# Designing an antibody against a FeoA-like domain

This site poses a mixed chemical problem. Its helices present largely nonpolar side chains, while the neighboring strands and loops offer backbone groups that need hydrogen-bond partners once water is displaced. A binder has to accommodate both.

The target is a ferrous iron transporter FeoA-like domain-containing protein from Bacteroidota, and the binder is an antibody Fv with chains VH and VL.

Target sequence: MLRLSELIQGQKGMIRKIEDGPFAVQLMEMGFIIDKPVQVDHIAPFGDPIAVQIAGYVLSIRKADAAHVWVEL

Starting design: VH: QVQLVQSGAEVKKPGASVKVSCKASGYTFTDYNINWMRQAPGQGLEWMGWIDPEEGYTKYADKFQGRVTFTLDTSISTAYMELSRLRSDDTAVYYCARIRRSLRSLDYWGQGTLVTVSS VL: DVVMTQSPLSLPVTLGQPASISCRSSQSLEEGFVVPDYHWYLQKPGQSPQLLIYKISNRFSGVPDRFSGSGSGTDFTLKISRVEAEDVGVYYCMQVVGPTSTFGQGTKLEIK

Here is the predicted structure of the unmutated complex.
């Protein structure tokens, strides 16, 4: 499994785990749900933040926070 | 040429429903979410929510939750907004617009549909 | 809930003079993990809104270079270096945070 922050532009993964932490509930409310897909749409010019396709929309998220989401390719 | 063409003006009585259509052309319909906005006479823009044509996800602004429904007919590249239990303060021009995927900006807008609610 | 506050709400300007419109978000920059985007739209009289500036400072295709955007944190500014007659209309800022968009209340620019 990889952290979402480790994916490169265009990679798609299936969400397998969300680490416990201060933003875990917020991530779930934004559509980060176990067994749902996520795809890296693009990465900002300096490598952070990353834009991901999730739950029907594109979300811009900091890599440090994306690191709490684990995906299987 | 990207184009969003909306249905014509409507006059409704309080308590009725209205359904506004937004027909897209010039692009792959399933690649962009359709957002809905309204503008009461002499007032500012108000965001109502969006629908994802690819998977059918919806988001409704809290103010409209429970009264508005977004639907699609992907076979004719058309989005619909239905607003129920109309009241006089729902009188407005209703707009559809598409949102650019990674830029999250509303780059093309429909021409607007005037909905008048009067007794 | 996020409130986007524009200032001024009415902006009479002499042709050829500069104009400046401010937009402020009620949300702090330290809102957790989600990075907001900020855009500006112009609604000319009798027309649908049109995209002017996206992601704070990027001009949309066909927008004259007399328009510029800047800002950081919760404070954002649209500037017009020299107002022309075609610039008349209502200017809106918009914030996108996660799945949610919020418009400012609008600034009506008029030639005096």
């Amino acid at each position: 499994m990889l952290r979402l922050s480790e994916l490169i532009q265009g990679q798609k993964g299936m969400i397998r785990k969300i680490e416990d932490g201060p933003f875990a509930v917020q991530l779930m409310e934004m559509g980060f749900i176990i067994d749902k897909p996520v795809q890296v749409d693009h990465i900002a010019p300096f490598g952070d933040p990353i834009a991901v396709q999730i739950a029907g929309y594109v979300l811009s998220i900091r890599k440090a926070d994306a690191a709490h989401v684990w995906v299987e390719l | 040429q990207v184009q969003l063409v909306q249905s014509g003006a409507e006059v409704k009585k309080p308590g009725a429903s209205v359904k506004v259509s937004c027909k897209a052309s010039g692009y792959t319909f399933t690649d962009y979410n359709i957002n809905w906005m309204r503008q009461a006479p002499g007032q500012g823009l108000e965001w109502m929510g969006w629908i994802d044509p690819e998977e059918g996800y919806t988001k409704y602004a809290d103010k409209f939750q429970g009264r508005v429904t977004f639907t699609l007919d992907t076979s004719i590249s058309t989005a619909y907004m239905e607003l129920s239990r109309l009241r006089s303060d729902d009188t407005a021009v209703y707009y559809c617009a598409r949102i650019r995927r990674s830029l999250r900006s509303l780059d093309y807008w429909g021409q607007g549909t005037l909905v008048t609610v009067s007794s | 809930d996020v409130v986007m506050t524009q200032s001024p709400l009415s902006l009479p300007v002499t042709l050829g003079q500069p104009a400046s419109i401010s937009c402020r978000s009620s949300q702090s920059l330290e809102e957790g993990f989600v990075v907001p985007d900020y855009h500006w739209y112009l609604q000319k009289p009798g027309q649908s809104p049109q995209l002017l500036i996206y992601k704070i400072s990027n001009r949309f295709s066909g927008v004259p270079d007399r328009f510029s955007g800047s800002g950081s944190g919760t404070d954002f500014t649209l500037k017009i270096s020299r107002v022309e007659a075609e610039d008349v209309g209502v200017y809106y800022c918009m914030q996108v945070v996660g799945p949610t968009s919020t418009f400012g209340q609008g600034t009506k620019l008029e030639i005096k």

Numbering is sequential along each chain and follows no antibody convention. All structures and outcomes are computed, with nothing measured in a laboratory.

Initially, VH meets target Ala55 through Val58. VL reaches the helical residues and the stretch from Leu59 to Arg62 with CDR-L1, and touches target Met30 and Tyr57 with CDR-L3. Each variant is made from, and compared with, the best design so far, called the working design.

## VL proline 99 to tyrosine

Relative to the working design, VL proline 99 to tyrosine is predicted to strongly disfavor complex formation. Pro99, in CDR-L3, rests against target Met30 and Tyr57. The variant cannot be placed reliably, so its contacts are unknown, but a compact ring that restrains the loop may suit this spot better than a large aromatic group. Proline stays.

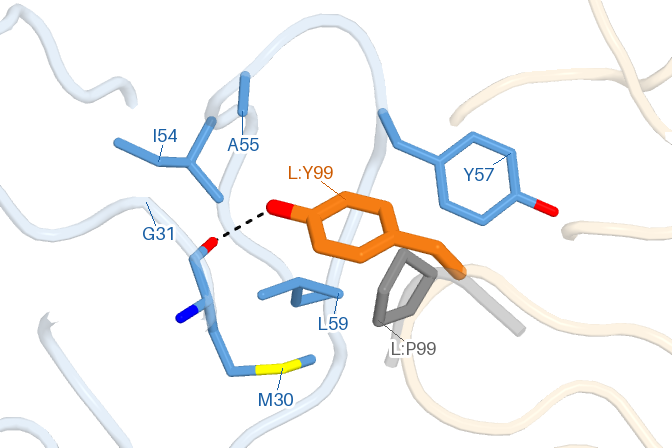
VL proline 99 to tyrosine, with the old side chain in gray, the new one in orange, and target residues including Met30, Tyr57 and Leu59 in blue. These views use one predicted model apiece and draw its polar contacts as dashes; the text goes by what most predictions agree on, which may be fewer bonds.

## VH arginine 104 to isoleucine and VL glycine 98 to valine

With VH arginine 104 to isoleucine and VL glycine 98 to valine, the antibody is expected to bind much more loosely. VH Arg104 grazes target Val58, Leu59 and Ser60, while VL Gly98 just reaches target Met30, Tyr57 and Leu59. Both replacements are branched and could crowd the interface, but no dependable arrangement emerges and their effects cannot be separated. Neither is kept.

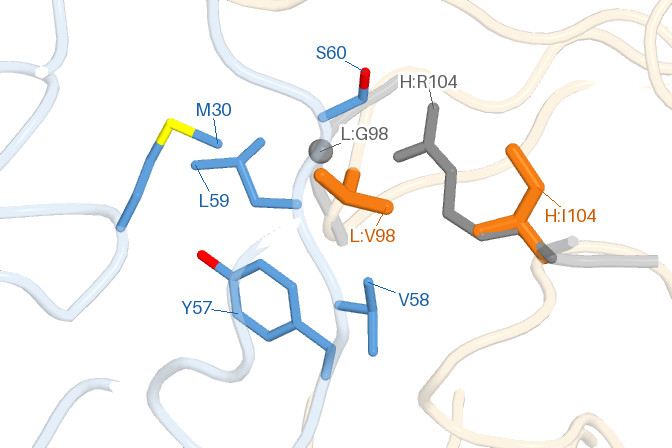
VH arginine 104 to isoleucine and VL glycine 98 to valine, beside target Met30 and Tyr57 through Ser60.

## VH tyrosine 57 to aspartate

The VH tyrosine 57 to aspartate variant is predicted to lose affinity. Either residue at this CDR-H2 position lies against target Ala55 and Gly56, although elsewhere the variant loses the contact between VL Phe33 and target Met30. A broad ring plausibly covers this small, uncharged patch better than a carboxylate, which is costly to take out of water. Tyrosine is retained.

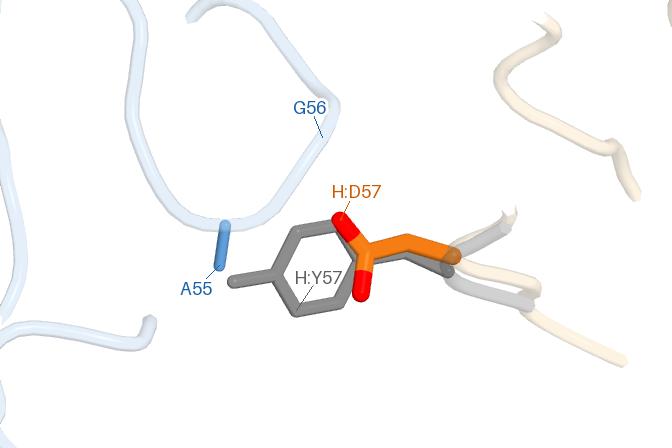
VH tyrosine 57 to aspartate, beside target Ala55 and Gly56.

## VL valine 34 to asparagine

In the VL valine 34 to asparagine variant, computed recognition of the target is poorer. Val34, in CDR-L1, sits against target Leu59, whereas asparagine only brushes target Met30, Leu59 and Ser60. The likely cost is the exchange of a hydrophobic contact for an amide in largely nonpolar surroundings. Valine stays.

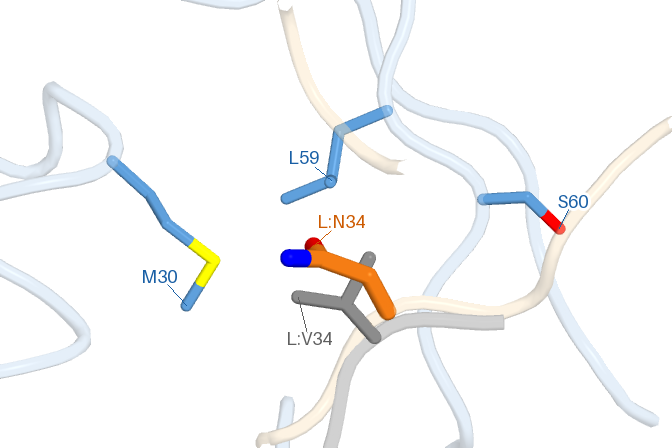
VL valine 34 to asparagine, with target Met30, Leu59 and Ser60.

## VH serine 102 and arginine 104, each to asparagine

Together, VH serine 102 to asparagine and arginine 104 to asparagine leave predicted complex formation about the same. In CDR-H3, Ser102 lightly touches target Asp41, His42 and Val58, and its replacement skims only Asp41. Asn104 trades arginine's glancing contacts for a hydrogen bond to the backbone of target Val58. A new hydrogen bond need not bring a net gain, since both partners must give up bonds to water. The working design is unchanged.

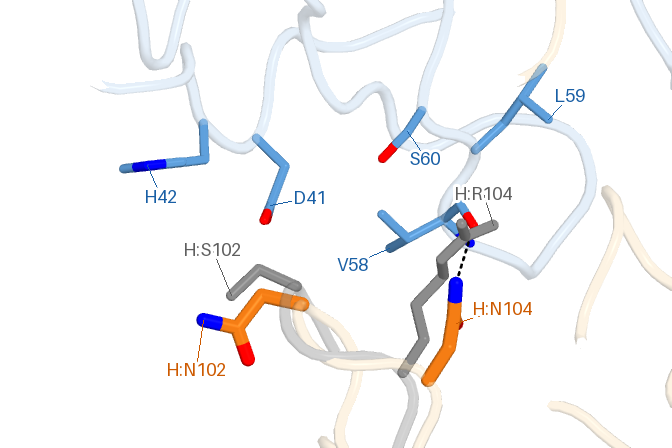
VH serine 102 and arginine 104, each to asparagine, with target Asp41, His42 and Val58 through Ser60.

## VL glycine 98 to tyrosine

With VL glycine 98 to tyrosine, the modelled antibody binds much more loosely. Even without a side chain, this CDR-L3 residue is within reach of target Met30, Tyr57 and Leu59. The variant has no trustworthy placement, so it is only an inference that the ring finds too little room. Glycine is retained.

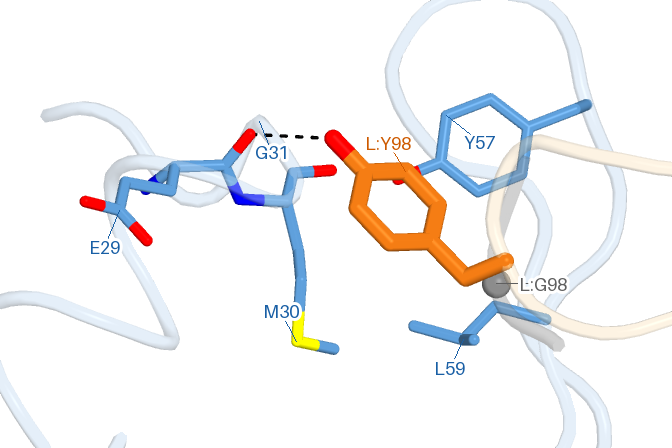
VL glycine 98 to tyrosine, near target Glu29, Met30, Gly31, Tyr57 and Leu59.

## VL glycine 98 to leucine

The VL glycine 98 to leucine variant is expected to suffer a large loss of affinity. Leucine looks chemically suited to target Met30, Tyr57 and Leu59, which glycine touches only lightly, yet no reliable complex results. Matching a nonpolar surface probably counts for little if the side chain cannot fit. The substitution is dropped.

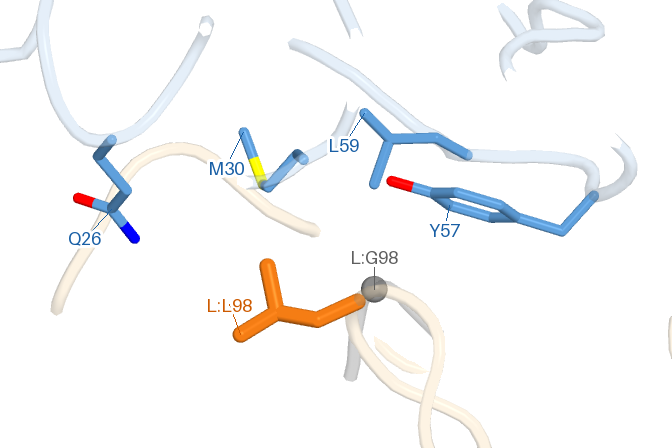
VL glycine 98 to leucine, near target Gln26, Met30, Tyr57 and Leu59.

## VH tyrosine 57 to leucine and VL glycine 98 to glutamine

In the variant combining VH tyrosine 57 to leucine with VL glycine 98 to glutamine, predicted recognition is far poorer. It removes the ring over target Ala55 and Gly56 and adds a side chain near target Met30, and its own contacts are uncertain. Neither substitution is isolated, but every variant replacing VL Gly98 fares badly. This suggests a need for either glycine's small size or the backbone angles it permits. Both substitutions are discarded.

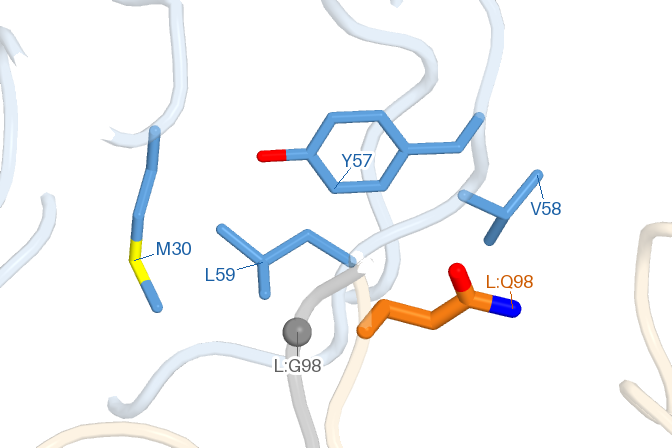
VL glycine 98 to glutamine, with target Met30, Tyr57, Val58 and Leu59.

## VL leucine 29 to glutamine

Relative to the working design, VL leucine 29 to glutamine is predicted to favor complex formation. Neither residue at this CDR-L1 position makes a persistent contact with the target, so the contacts do not explain the gain. An indirect effect on the loop's shape is possible. Gln29 enters the working design.

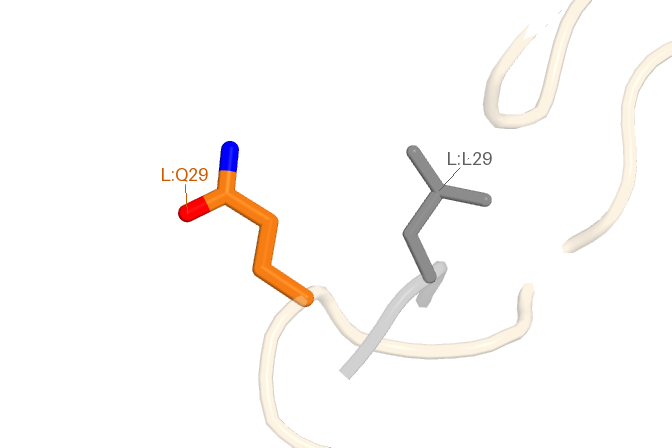
VL leucine 29 to glutamine, with no target residue close enough to be drawn.

## VL valine 97 to serine

With VL valine 97 to serine, the antibody is expected to bind about as tightly as the working design. Neither side chain at this CDR-L3 position steadily engages the target, which may be why a smaller, polar residue is tolerated. The substitution is not carried forward.

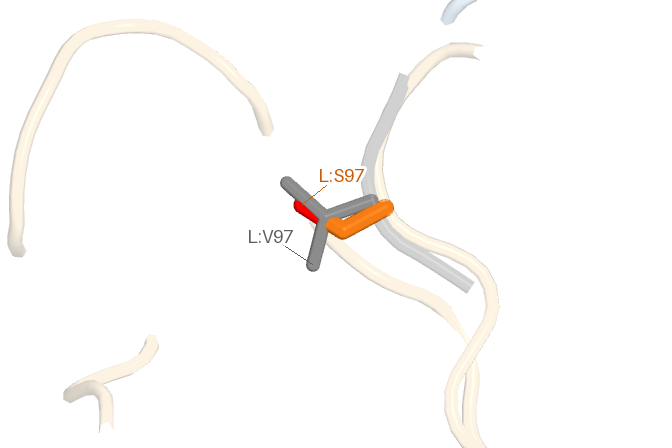
VL valine 97 to serine, with no target residue near enough to show.

## VL phenylalanine 33 to proline

The VL phenylalanine 33 to proline variant is predicted to gain a great deal of affinity. Phe33, in CDR-L1, lies against target Phe23, Gln26, Leu27, Met30 and Ile61. Proline keeps the first three contacts, touches target Asp65, and makes a hydrogen bond from its backbone to that of target Arg62. VL Gln29 also gains a backbone hydrogen bond to Arg62. Meanwhile, VH Arg104 loses a hydrogen bond it has in the working design to the backbone of target Val58, and VL Val35 stops packing against target Ser60.

Proline's restricted backbone may hold the loop in a shape suited to Arg62, outweighing the lost contacts. Pro33 joins Gln29 in the working design.

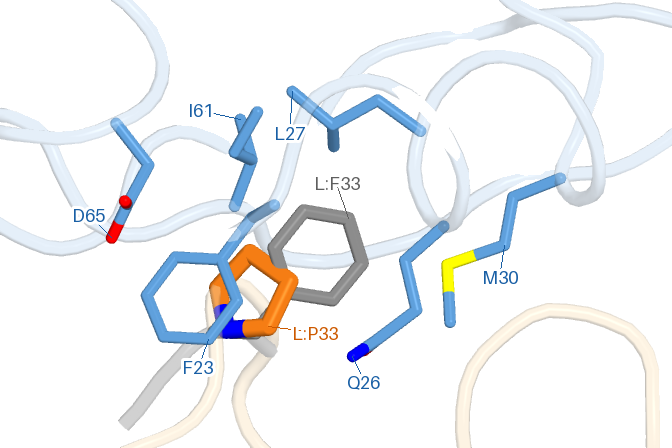
VL phenylalanine 33 to proline, among target Phe23, Gln26, Leu27, Met30, Ile61 and Asp65.

## VL glutamine 29 to aspartate and proline 33 to phenylalanine

In the variant with VL glutamine 29 to aspartate and proline 33 to phenylalanine, computed recognition is much poorer. Asp29 only grazes target Arg62, and the backbone hydrogen bonds to that residue from VL positions 29 and 32 disappear. VL Pro99 also loses its contact with target Met30. Yet Phe33 regains target Met30 and Ile61 while keeping the backbone bond to Arg62, so that bond does not require proline. VH Arg104 and VL Val35 recover their contacts too.

The wider hydrogen-bond network around Arg62 may matter more than the restored packing, though neither substitution can be blamed alone. Gln29 and Pro33 stay.

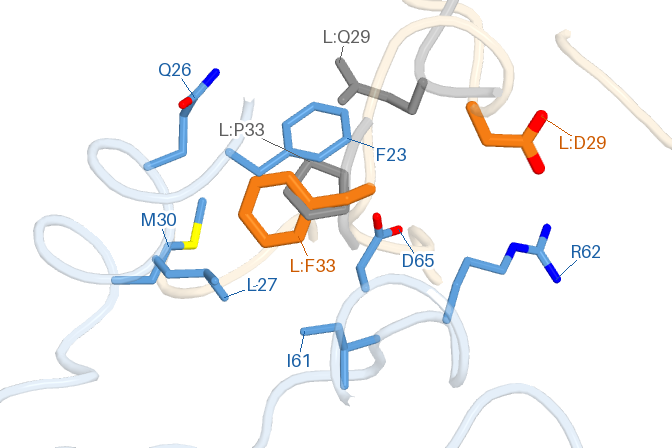
VL glutamine 29 to aspartate and proline 33 to phenylalanine, with target residues including Phe23, Met30, Ile61 and Arg62.

## VH tryptophan 50 to leucine and VL valine 34 to glutamine

Together, VH tryptophan 50 to leucine and VL valine 34 to glutamine are predicted to sharply disfavor complex formation. Trp50, in CDR-H2, covers target Gly56 and Tyr57, and Val34 now touches both target Met30 and Leu59. The variant's position on the target is unresolved. Shrinking one nonpolar side chain and making the other polar could each do harm, and neither substitution is kept.

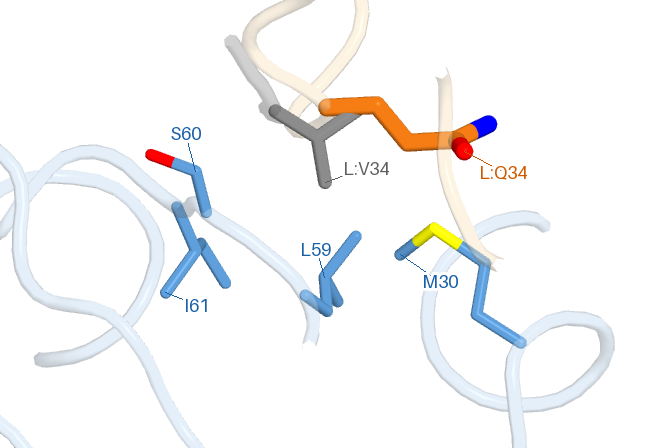
VL valine 34 to glutamine, beside target Met30, Leu59, Ser60 and Ile61.

## VL proline 99 to isoleucine

With VL proline 99 to isoleucine, modelled binding is far looser. Isoleucine preserves the nonpolar character of the residue facing target Met30 and Tyr57, but yields no credible bound arrangement. Hydrophobicity alone therefore seems insufficient, which points to proline's shape or backbone restraint. Proline remains.

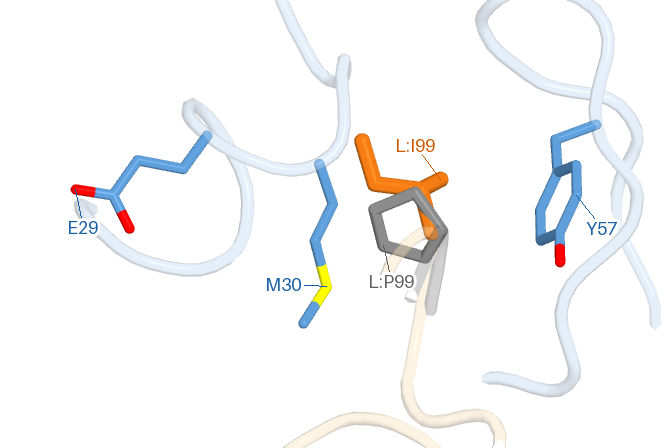
VL proline 99 to isoleucine, beside target Glu29, Met30 and Tyr57.

## VH serine 105 to glycine and VL valine 97 to leucine

The variant with VH serine 105 to glycine and VL valine 97 to leucine is expected to gain affinity. Position 105, in CDR-H3, has no lasting target contact before or after. Leu97 just reaches target Met30, while VH Ser102 loses a hydrogen bond that it makes to target Asp41 in the working design. These small shifts do not clearly explain the gain. Leucine's reach or glycine's backbone freedom could contribute, and both substitutions are carried forward.

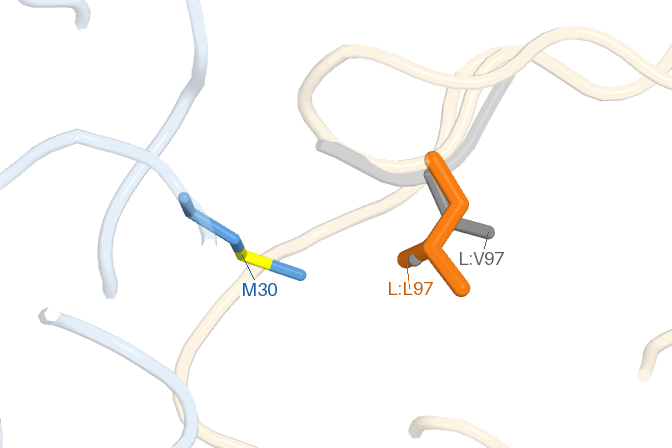
VL valine 97 to leucine, with target Met30.

## VH arginine 101 to tyrosine and VL glycine 32 to aspartate

In the variant with VH arginine 101 to tyrosine and VL glycine 32 to aspartate, predicted recognition is far poorer. Arg101, in CDR-H3, lies along target Tyr57 and Val58, and Gly32, in CDR-L1, makes a backbone hydrogen bond to target Arg62. The new contacts cannot be assigned with confidence. A rigid ring may fit less well than arginine's flexible chain, or aspartate may distort CDR-L1. Neither is adopted.

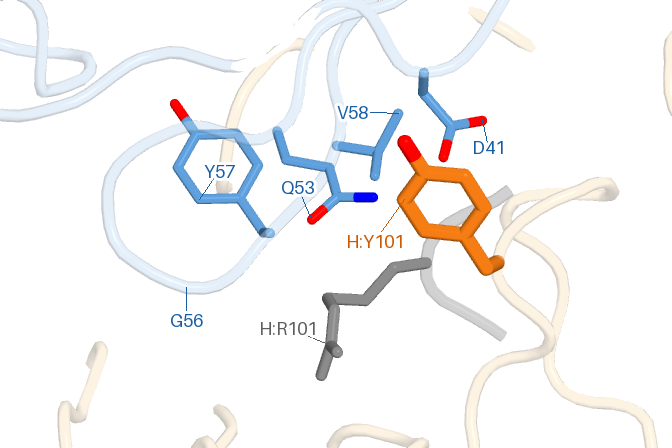
VH arginine 101 to tyrosine, with the variant laid onto the earlier design's pose, near target Asp41, Gln53, Gly56, Tyr57 and Val58.

## VL proline 99 to tyrosine in the updated working design

Relative to the updated working design, VL proline 99 to tyrosine is again predicted to strongly disfavor complex formation. This time its contacts can be read. Tyrosine keeps proline's packing against target Met30 and Tyr57, adds target Leu59, and hydrogen-bonds to the Met30 backbone. However, VL Val34 loses its contact with Leu59. The ring may gain its contacts at a neighbor's expense, and the isoleucine result suggests that losing proline is itself costly. The substitution is rejected.

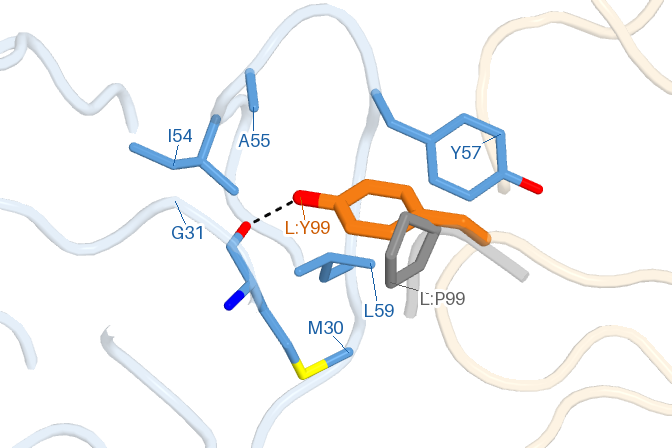
VL proline 99 to tyrosine, with target residues including Met30, Tyr57 and Leu59.

## The final design

The best design overall carries VH serine 105 to glycine, with VL leucine 29 to glutamine, phenylalanine 33 to proline and valine 97 to leucine. It is predicted to bind far better than the starting design, and its interface is modelled with confidence.

Final design: VH: QVQLVQSGAEVKKPGASVKVSCKASGYTFTDYNINWMRQAPGQGLEWMGWIDPEEGYTKYADKFQGRVTFTLDTSISTAYMELSRLRSDDTAVYYCARIRRSLRGLDYWGQGTLVTVSS VL: DVVMTQSPLSLPVTLGQPASISCRSSQSQEEGPVVPDYHWYLQKPGQSPQLLIYKISNRFSGVPDRFSGSGSGTDFTLKISRVEAEDVGVYYCMQVLGPTSTFGQGTKLEIK

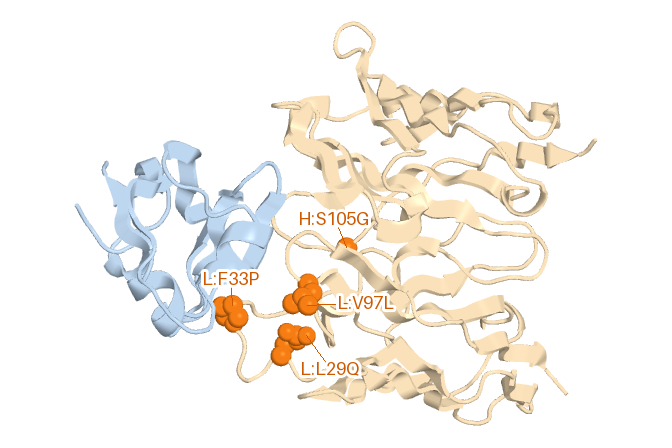
The whole final complex, with the target in pale blue, the binder in pale orange, and side chains that differ from the start as orange spheres.

## What this target wants from a binder

The predictions favor a CDR-L1 that combines backbone hydrogen bonds with compact nonpolar side chains. VL Gln29, Gly32 and Pro33 bond to target Arg62, and VL Val35 pairs with the backbone of target Ser60. Pro33 also meets the helical patch at target Phe23, Gln26 and Leu27, while VL Val34 covers target Met30 and Leu59. In CDR-L3, the preference is for glycine at 98 and proline at 99, beside target Met30 and Tyr57, with more freedom at 97.

On VH, the favored design keeps aromatic Trp50 and Tyr57 over the target's Ala55 to Tyr57 segment, where VH Asp52 touches target Gly56 and VH Asn33 bonds to its backbone. VH Arg101 and Leu103 supply packing against target Val58.

The predictions argue against adding a side chain at VL 98, replacing VL Pro99, or placing an amide at VL 34 or an aspartate at VH 57. Overall, they appear to favor well-shaped loops with satisfied backbones over larger side chains that simply touch more of the target.